Interviewer: The target is the molecular chaperone TorD, from Pseudomonadota: MNTMTVTLADVAEWLSAQFLAPPDAAMVEAARSVRGQLLLAQMGALLDRPDEMGRLRSLLSADAVPVVVQGLQRSHVALFEGIFRNRSVAPYASVWDGTGRLFGPAVERMQRLLHDLDIRLDEGFHEPPDHLGVQLLALAEALRQPQAARVARVLDELAWTERFAAALGRLDGDGYFGVAARLLPPLLERAGQAVQQAALAQQDAQRAIVCTPGQVQQDASALPACDMQAQVA

The starting design is a nanobody, numbered sequentially along its chain: QVQLVETGGGLVQPGGSLRLSCTASGFSISSYSMTWYRQAPGKQRELVAVIKRLFETTNYTDSVRGRFTISRDNTKNMVYLQMNSLKPEDTAVYYCNVLHRSSWGQGTQVTVSS

Co-folded model of the target and the binder:
Amino acid sequence: MNTMTVTLADVAEWLSAQFLAPPDAAMVEAARSVRGQLLLAQMGALLDRPDEMGRLRSLLSADAVPVVVQGLQRSHVALFEGIFRNRSVAPYASVWDGTGRLFGPAVERMQRLLHDLDIRLDEGFHEPPDHLGVQLLALAEALRQPQAARVARVLDELAWTERFAAALGRLDGDGYFGVAARLLPPLLERAGQAVQQAALAQQDAQRAIVCTPGQVQQDASALPACDMQAQVA
Amino acid sequence: QVQLVETGGGLVQPGGSLRLSCTASGFSISSYSMTWYRQAPGKQRELVAVIKRLFETTNYTDSVRGRFTISRDNTKNMVYLQMNSLKPEDTAVYYCNVLHRSSWGQGTQVTVSS
């Protein structure tokens, strides 16, 4: 039987789901199982955030499933849909791009990015493409079809989320969505590190090709006195 | 090359059963949440079933719940849709895909004729 190994793409997709909609009964029931607890613990370990994930696991198990689901639904509405009274935190990049308005330039950039990533959102999907949840779906897809430039583009679009997570944390404290948002900075950091490692490995491979005799496209007059050791030093 | 090929469609009487298969090549389905969609003549493509990568939870559109079952075999790189108690309104081209991916294969035709 194959042992499931949680990846950064899995964490991105899971967090996307949490911010797009509150956990439903099926997710809460799955999370309570022995296997579900192990998978959540793996996410926490992958991000070096075992305490945060432990808190989320505790909250998902705090009461009967219907009570937990109802509480999460109420919290999600209050935090993300309550525009009045300034007791909510808008999960849209355009709001954080300095204008404070919905439907800013991030929407058009995300439309192009989703197209380039081959992502289609279902007919009933009502969030704009710069919603945190959509951006996290894009991150998950970019990580699964790894092209360093695509991951970097998505990470650039997510740059606002550090400020979002801080604001949500001040509002929600150790509540479910406040704690879930604390997983965003380490996720983005780890994704960026993976992109940098892949880019450095590709650059090193390209340098080795350039320095070998018979590089196909290298001009003979431009063939340097290539010293692999000197370039590494 | 990434490819998803749907098979198992055909003509069946109301109340009958079919099992659709989706064979993936060029990537491993074990890393993805997988779906079945369908498109009836003159209608938009609609989600039928999802099986999530993490937790392997399943979900279905209301019109097929209790009659259809999505499953996966990661070792064979295949996704299945077991369709029981078929109705004329289930007549459509069925497509499998990675959740949220926009590109589609050719699909497989299911026809339920009274």
């Amino acid at each position: 039987m194959n042992t499931m190994t949680v990846t950064l793409a899995d964490v991105a997709e899971w967090l996307s789901a949490q911010f797009l909609a509150p956990p439903d009964a099926a997710m809460v029931e799955a999370a309570r199982s022995v296997r579900g607890q192990l998978l959540l613990a793996q996410m926490g370990a992958l991000l070096d955030r075992p305490d945060e994930m432990g808190r989320l696991r505790s909250l998902l198990s705090a009461d009967a499933v219907p009570v937990v689901v109802q509480g999460l639904q109420r919290s999600h509405v209050a935090l993300f849909e309550g525009i009045f009274r300034n007791r909510s935190v808008a999960p849209y990049a355009s709001v954080w791009d300095g204008t404070g308005r919905l439907f800013g330039p991030a929407v058009e950039r995300m439309q192009r990015l989703l197209h380039d990533l081959d992502i289609r959102l279902d007919e009933g999907f009502h969030e704009p493409p710069d919603h945190l949840g959509v951006q996290l779906l894009a991150l998950a897809e970019a990580l699964r079809q790894p092209q360093a430039a695509r991951v970097a583009r998505v990470l650039d679009e997510l740059a606002w989320t550090e400020r979002f997570a801080a604001a949500l944390g001040r509002l929600d404290g150790d509540g479910y969505f406040g704690v879930a948002a604390r997983l965003l900075p380490p996720l983005l950091e780890r994704a960026g590190q993976a992109v940098q490692q892949a880019a450095l490995a590709q650059q090193d491979a390209q340098r080795a090709i350039v320095c070998t005799p018979g590089q196909v496209q290298q001009d003979a007059s431009a063939l340097p006195a290539c010293d692999m050791q000197a370039q590494v030093a | 090359q990434v490819q998803l090929v749907e098979t198992g469609g055909g003509l069946v009487q109301p109340g009958g059963s079919l099992r659709l298969s989706c064979t993936a090549s060029g990537f491993s389905i074990s890393s993805y949440s997988m779906t079945w969609y369908r498109q009836a003549p003159g209608k938009q493509r609609e989600l039928v079933a999802v099986i999530k990568r993490l937790f392997e939870t399943t979900n279905y559109t209301d019109s097929v719940r209790g009659r259809f079952t999505i499953s996966r075999d990661n070792t064979k790189n295949m996704v299945y849709l077991q369709m029981n108690s078929l109705k004329p309104e289930d007549t459509a081209v069925y497509y499998c895909n990675v959740l949220h991916r926009s590109s589609w294969g050719q699909g497989t035709q299911v026809t339920v004729s009274s």

How does it sit?

Designer: Structures and outcomes here all come from computer prediction, with no laboratory measurement. In CDR2, Leu54 and Phe55 rest on a hydrophobic, mostly helical patch that includes TorD's Trp14, Leu39 and Leu40. CDR3 runs along the target loop bearing Asp118 and Arg120, and CDR1 meets the target's Glu13 and Arg144. The framework's Tyr37 hydrogen-bonds to TorD's Asp122.

Interviewer: We begin in CDR3, with serine 103 to histidine. What happens?

Designer: The serine hydrogen-bonds to TorD's Asp118. Predicted binding is essentially unchanged, so the start remains the working design. Histidine only grazes Asp118, suggesting that the hydrogen bond is dispensable.

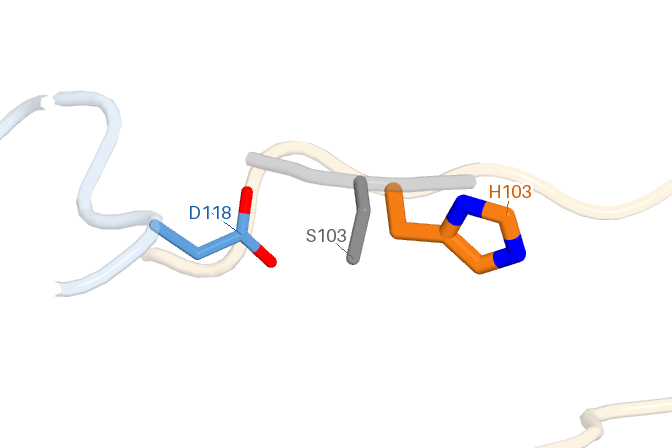
Serine 103 to histidine beside Asp118, with the old side chain gray, the new one orange and target residues blue. The close-ups each come from a single predicted structure, whose polar contacts are dashed; a bond that most other predictions lack is treated as absent in the text.

Interviewer: What about tyrosine 32 to alanine, arginine 101 to phenylalanine and serine 102 to threonine together?

Designer: On the target, Tyr32 leans against Arg144, Arg101 forms a salt bridge with Glu141, and Ser102 hydrogen-bonds to Asp118. The combination is predicted to weaken binding greatly. No reliable pose emerges, and this round alone cannot assign blame.

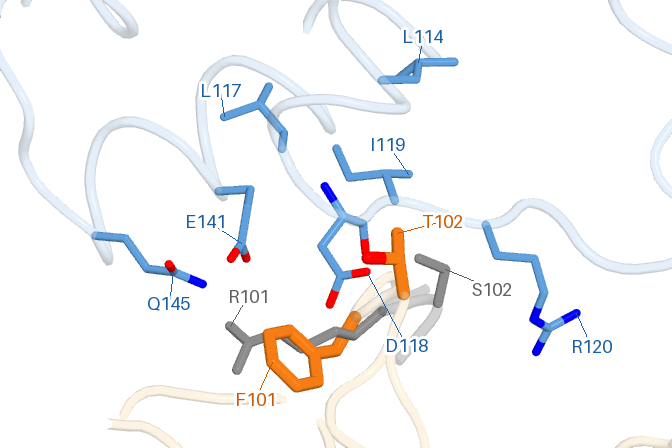
Serine 102 to threonine and arginine 101 to phenylalanine, overlaid on the earlier pose near the target's Asp118, Arg120 and Glu141.

Interviewer: And arginine 101 to phenylalanine by itself?

Designer: Besides pairing with TorD's Glu141, the arginine lies against Asp118. Predicted binding is much weaker. The ring touches Glu141 but cannot complement its charge, so the missing salt bridge is the likely cause. This substitution could be enough to explain the previous round.

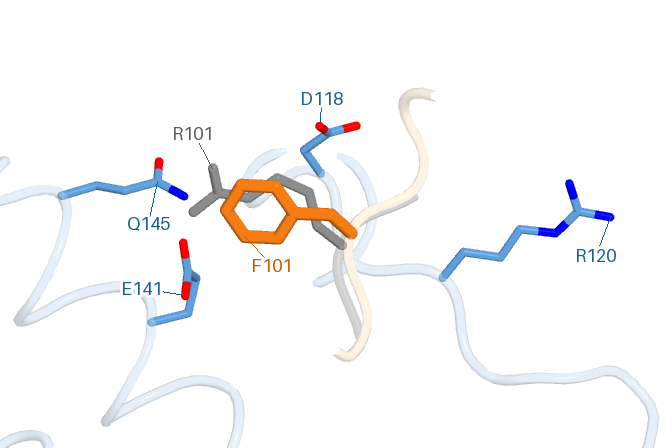
Arginine 101 to phenylalanine, with the target's Asp118, Arg120, Glu141 and Gln145.

Interviewer: Next come leucine 54 to glycine, histidine 100 to valine and serine 103 to arginine.

Designer: Leu54 nestles among TorD's Met4, Trp14, Leu39 and Met43. His100 touches the target's Leu137 and pairs backbones with Arg120, while Ser103 bonds to Asp118. Predicted binding falls sharply, and the model cannot place the nanobody with confidence. Lost packing is plausible, but no substitution is isolated.

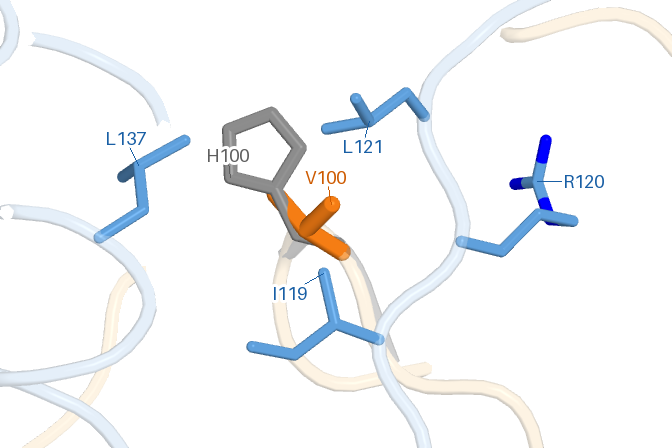
Histidine 100 to valine, overlaid on the earlier pose near the target's Arg120, Leu121 and Leu137.

Interviewer: How does arginine 101 to lysine fare?

Designer: This is again the partner of TorD's Glu141. Predicted binding holds about level, and the arginine stays. Lysine keeps both the salt bridge and the contact with Asp118, so a positive charge on a long side chain appears to be what counts.

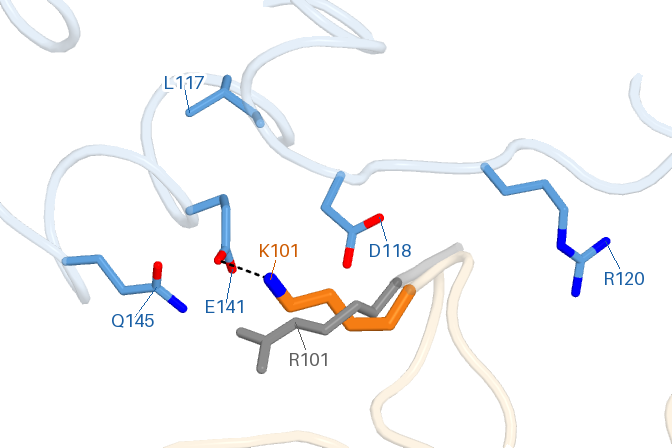
Arginine 101 to lysine, with the target's Asp118, Arg120 and Glu141.

Interviewer: What does leucine 99 to valine do?

Designer: This CDR3 leucine only brushes TorD's Glu13. The substitution is predicted to weaken binding. Valine makes no lasting target contact, although the nanobody's Glu56 gains a salt bridge with the target's Arg35. The contacts don't explain the decline; perhaps leucine supports the loop's shape.

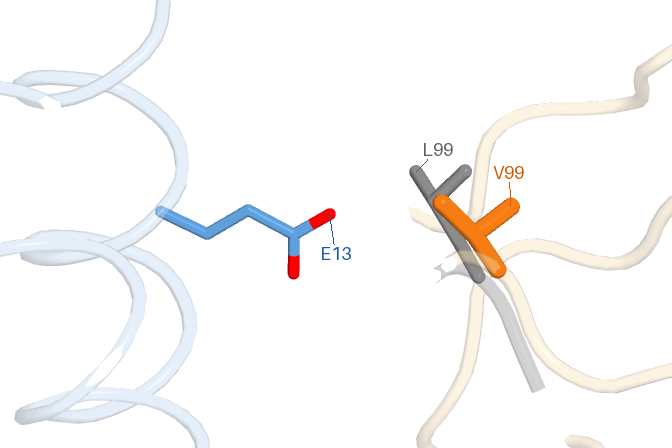
Leucine 99 to valine near the target's Glu13.

Interviewer: And arginine 101 to valine?

Designer: The arginine spans the target's Asp118 and Glu141. With valine, predicted binding is far weaker and the pose is uncertain. Like phenylalanine and unlike lysine, valine is uncharged, which supports the inference that this acidic site needs a positive partner.

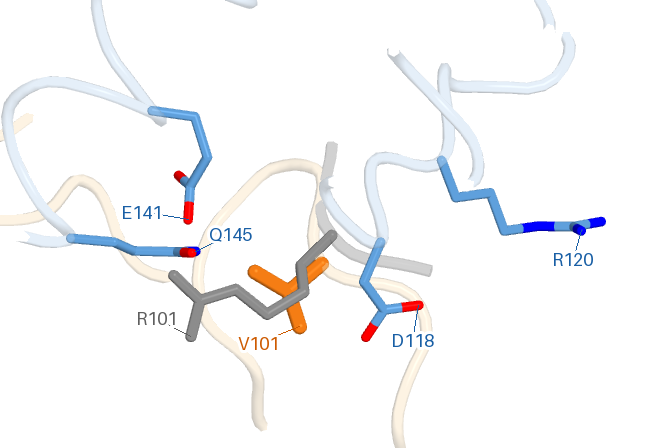
Arginine 101 to valine, with the target's Asp118, Arg120 and Glu141.

Interviewer: Next door, what about serine 102 to tyrosine?

Designer: The serine bonds to TorD's Asp118 through both backbone and side chain, and touches Arg120. Tyrosine is predicted to weaken binding. The backbone bonding and packing survive, but the side-chain bonding goes. That loss, or the ring's bulk against the target loop, may be responsible.

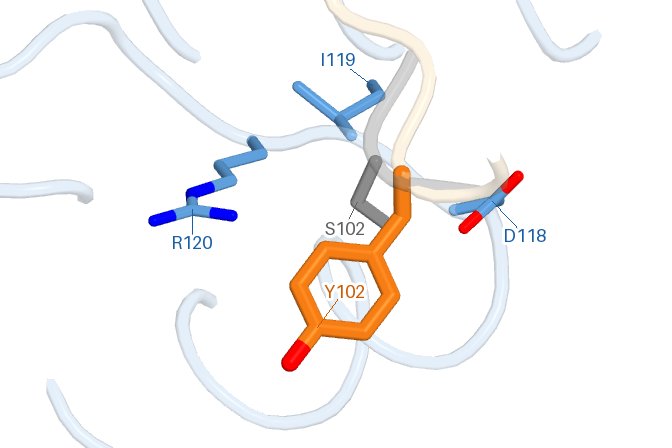
Serine 102 to tyrosine beside the target's Asp118, Ile119 and Arg120.

Interviewer: Over in CDR2, what comes of arginine 53 to alanine?

Designer: The arginine packs against TorD's Met4, bonds to the Thr5 backbone and forms a salt bridge with Asp10, while lying near Arg144. Predicted binding is stronger, and this becomes the working design. Alanine has no persistent target contact. Nearby, Phe55 takes over from Leu54 against the target's Trp14, and Thr57 meets the target's Ala26. Relief from repulsion with Arg144, along with the repacking, may outweigh the lost salt bridge.

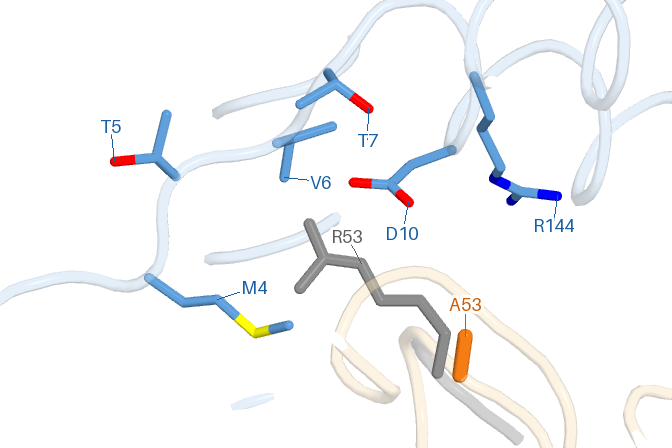
Arginine 53 to alanine, with the target's Met4, Thr5, Asp10 and Arg144.

Interviewer: On that design, take serine 31 to histidine, leucine 54 to threonine and serine 103 to tyrosine.

Designer: Ser31, in CDR1, bonds through its backbone to TorD's Arg144. Leu54 now touches the target's Met4, Asp10, Leu39 and Met43, and Ser103 just skims Asp118. The set is predicted to strengthen binding and is carried forward.

His31 keeps the backbone bond, packs on the target's Met4 and Asp10, and hydrogen-bonds to Asp10, the former partner of Arg53. Thr54 retains Met4 and Leu39 and adds a backbone bond to TorD's Arg35. Tyr103 hardly engages, and Ser102 loses much of its hold on the target loop. This round cannot divide the credit.

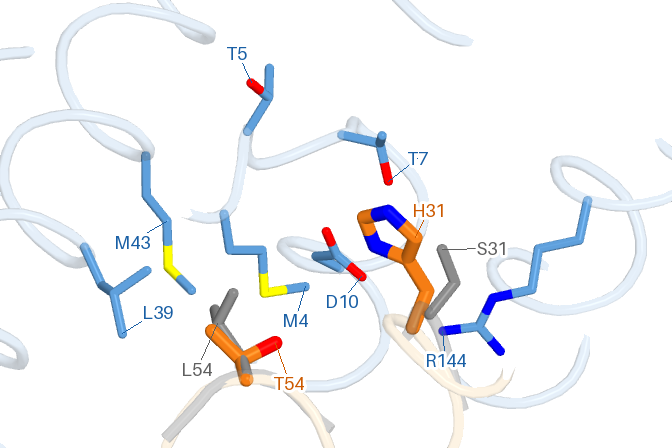
Leucine 54 to threonine and serine 31 to histidine, with the target's Met4, Asp10, Leu39 and Arg144.

Interviewer: What happens with histidine 31 to threonine?

Designer: The histidine engages TorD's Met4, Asp10 and Arg144. Predicted binding is much weaker. Threonine keeps only the backbone bond to Arg144, and CDR2 loses some target contacts too. Like the original serine, it is probably too short to reach Met4 and Asp10.

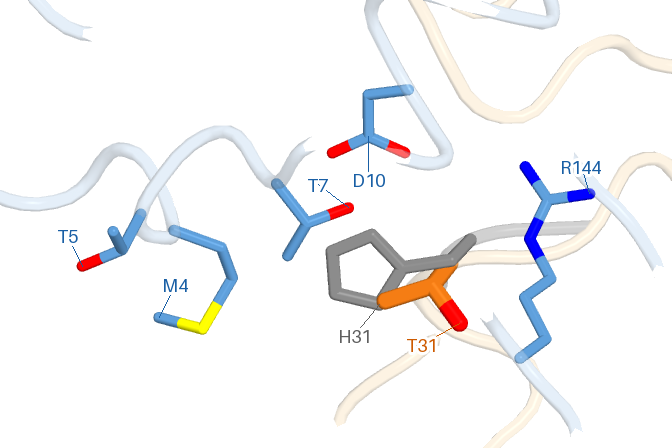
Histidine 31 to threonine, with the target's Met4, Asp10 and Arg144.

Interviewer: And histidine 31 to aspartate?

Designer: This replaces the ring that hydrogen-bonds to TorD's Asp10. It is predicted to weaken binding severely, leaving no dependable pose. Aspartate is also short, and would presumably put one negative charge beside another. His31 stays.

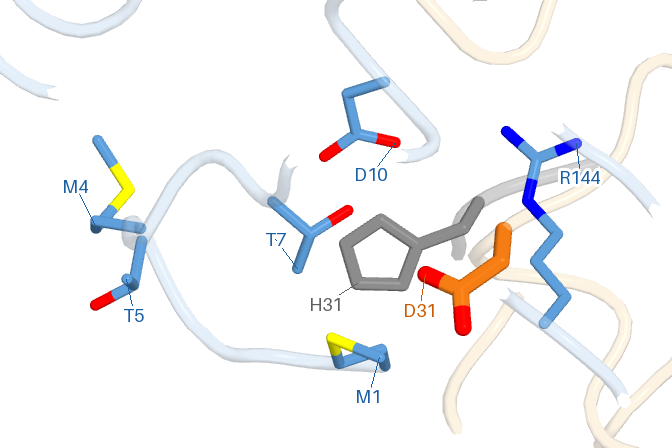
Histidine 31 to aspartate, with the target's Met4, Thr7, Asp10 and Arg144.

Interviewer: How about threonine 54 to isoleucine?

Designer: The threonine touches TorD's Met4 and Leu39, with its backbone bonded to Arg35. Predicted binding is stronger, so isoleucine joins the working design. It keeps Met4 and the backbone bond, and contacts Asp10 instead of Leu39. Farther off, His100 gains packing against the target's Phe125. Isoleucine branches like threonine but is larger and nonpolar, which may suit the neighboring methionine better.

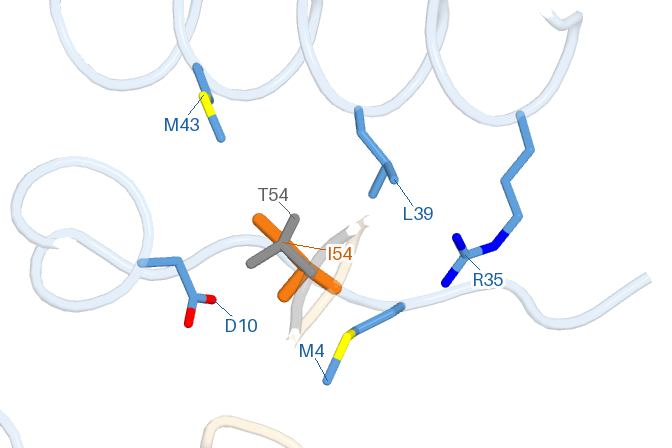
Threonine 54 to isoleucine, with the target's Met4, Asp10, Arg35 and Leu39.

Interviewer: What about phenylalanine 55 to serine?

Designer: The ring sits among TorD's Trp14, Met27, Gly36, Leu39, Leu40 and Met43. Predicted binding drops steeply, with no trustworthy placement of the nanobody. A small polar side chain would leave that hydrophobic pocket unfilled, so Phe55 is probably an anchor.

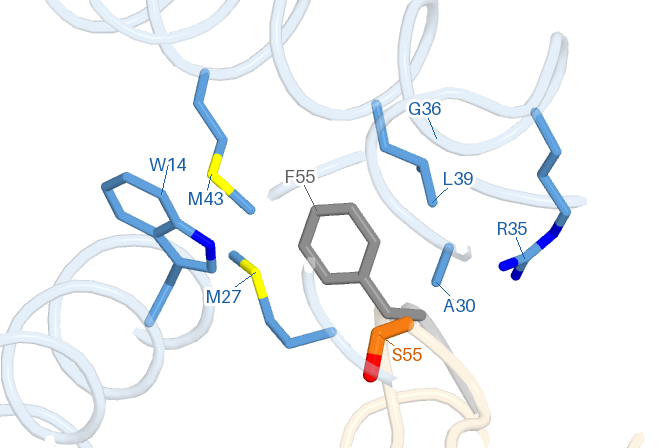
Phenylalanine 55 to serine, with the target's Trp14, Met27, Leu39 and Met43.

Interviewer: Further along CDR2, asparagine 59 to arginine?

Designer: The asparagine makes only glancing contact with TorD's Asp24. Predicted binding stays about the same, and the substitution is not kept. Arginine does form a salt bridge with Asp24, but at the interface's edge, competition from water may leave little net benefit.

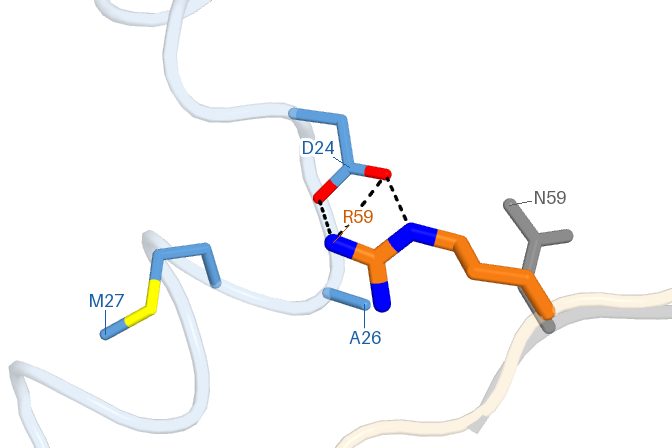
Asparagine 59 to arginine, with the target's Asp24, Ala26 and Met27.

Interviewer: What does serine 102 to glycine do?

Designer: In the present working design, the serine scarcely reaches TorD's Arg120. Predicted binding is effectively unchanged. Glycine makes the same faint contact, suggesting that the hydroxyl contributes little in this setting. Serine remains.

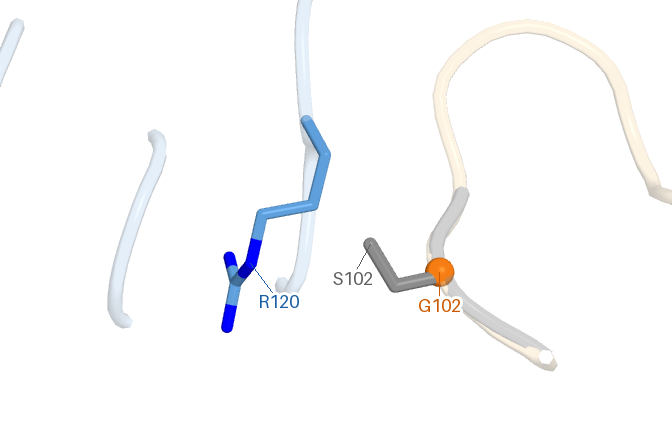
Serine 102 to glycine beside the target's Arg120.

Interviewer: And serine 102 to alanine?

Designer: Starting from that same light touch on TorD's Arg120, predicted binding again holds steady. Alanine packs against Arg120 without a clear benefit and is not adopted. Small residues seem interchangeable here, though tyrosine fared worse in the starting design.

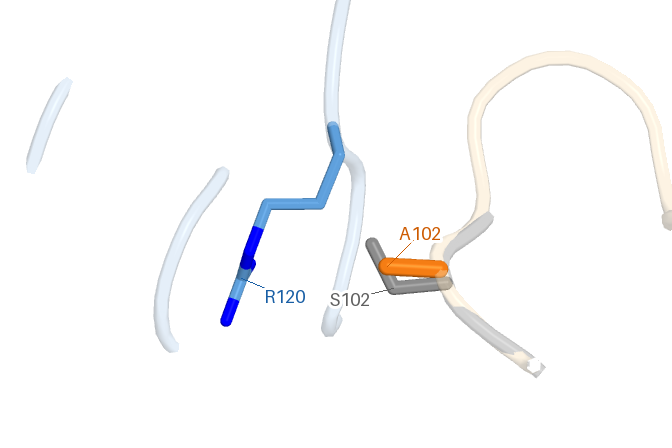
Serine 102 to alanine beside the target's Arg120.

Interviewer: Which design comes out best overall?

Designer: The one carrying His31, Ala53, Ile54 and Tyr103. Its modelled interface is confident, and its predicted binding is far stronger than the start's.

Its sequence is: QVQLVETGGGLVQPGGSLRLSCTASGFSISHYSMTWYRQAPGKQRELVAVIKAIFETTNYTDSVRGRFTISRDNTKNMVYLQMNSLKPEDTAVYYCNVLHRSYWGQGTQVTVSS

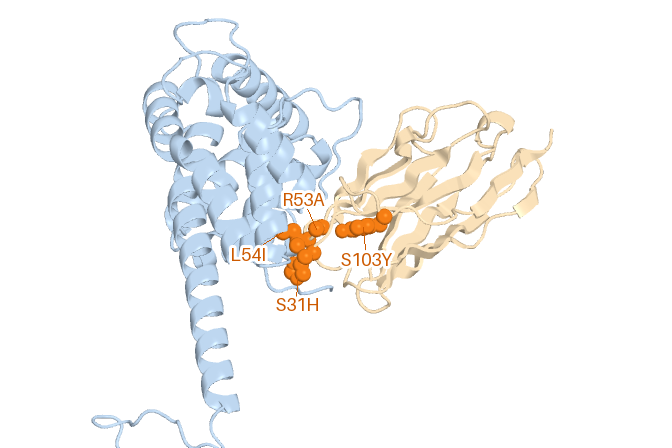
The final complex, with the target pale blue, the binder pale orange and side chains that differ from the start as orange spheres.

Interviewer: So what does this target want from a binder?

Designer: The predictions favor a large hydrophobic side chain at binder position 55, where phenylalanine fills TorD's helical pocket, and a nonpolar neighbor such as isoleucine at 54. They favor histidine at 31, reaching the target's Met4 and Asp10, and arginine or lysine at 101, facing Glu141. At 53, alanine is preferred to an arginine close to the target's Arg144.

The nanobody's Tyr32, Ser33, Tyr37, Glu56, Thr57 and His100 also make contacts in the final model, but none is tested alone. Positions 59 and 103 seem to offer some freedom, as does 102 among small residues.

The predictions argue against an uncharged residue at 101, threonine or aspartate at 31, serine at 55, valine at 99 and tyrosine at 102. They also caution against valuing a salt bridge without its surroundings: the one to TorD's Glu141 appears important, the one to Asp24 adds little, and the one to Asp10 can be given up with a gain in predicted binding.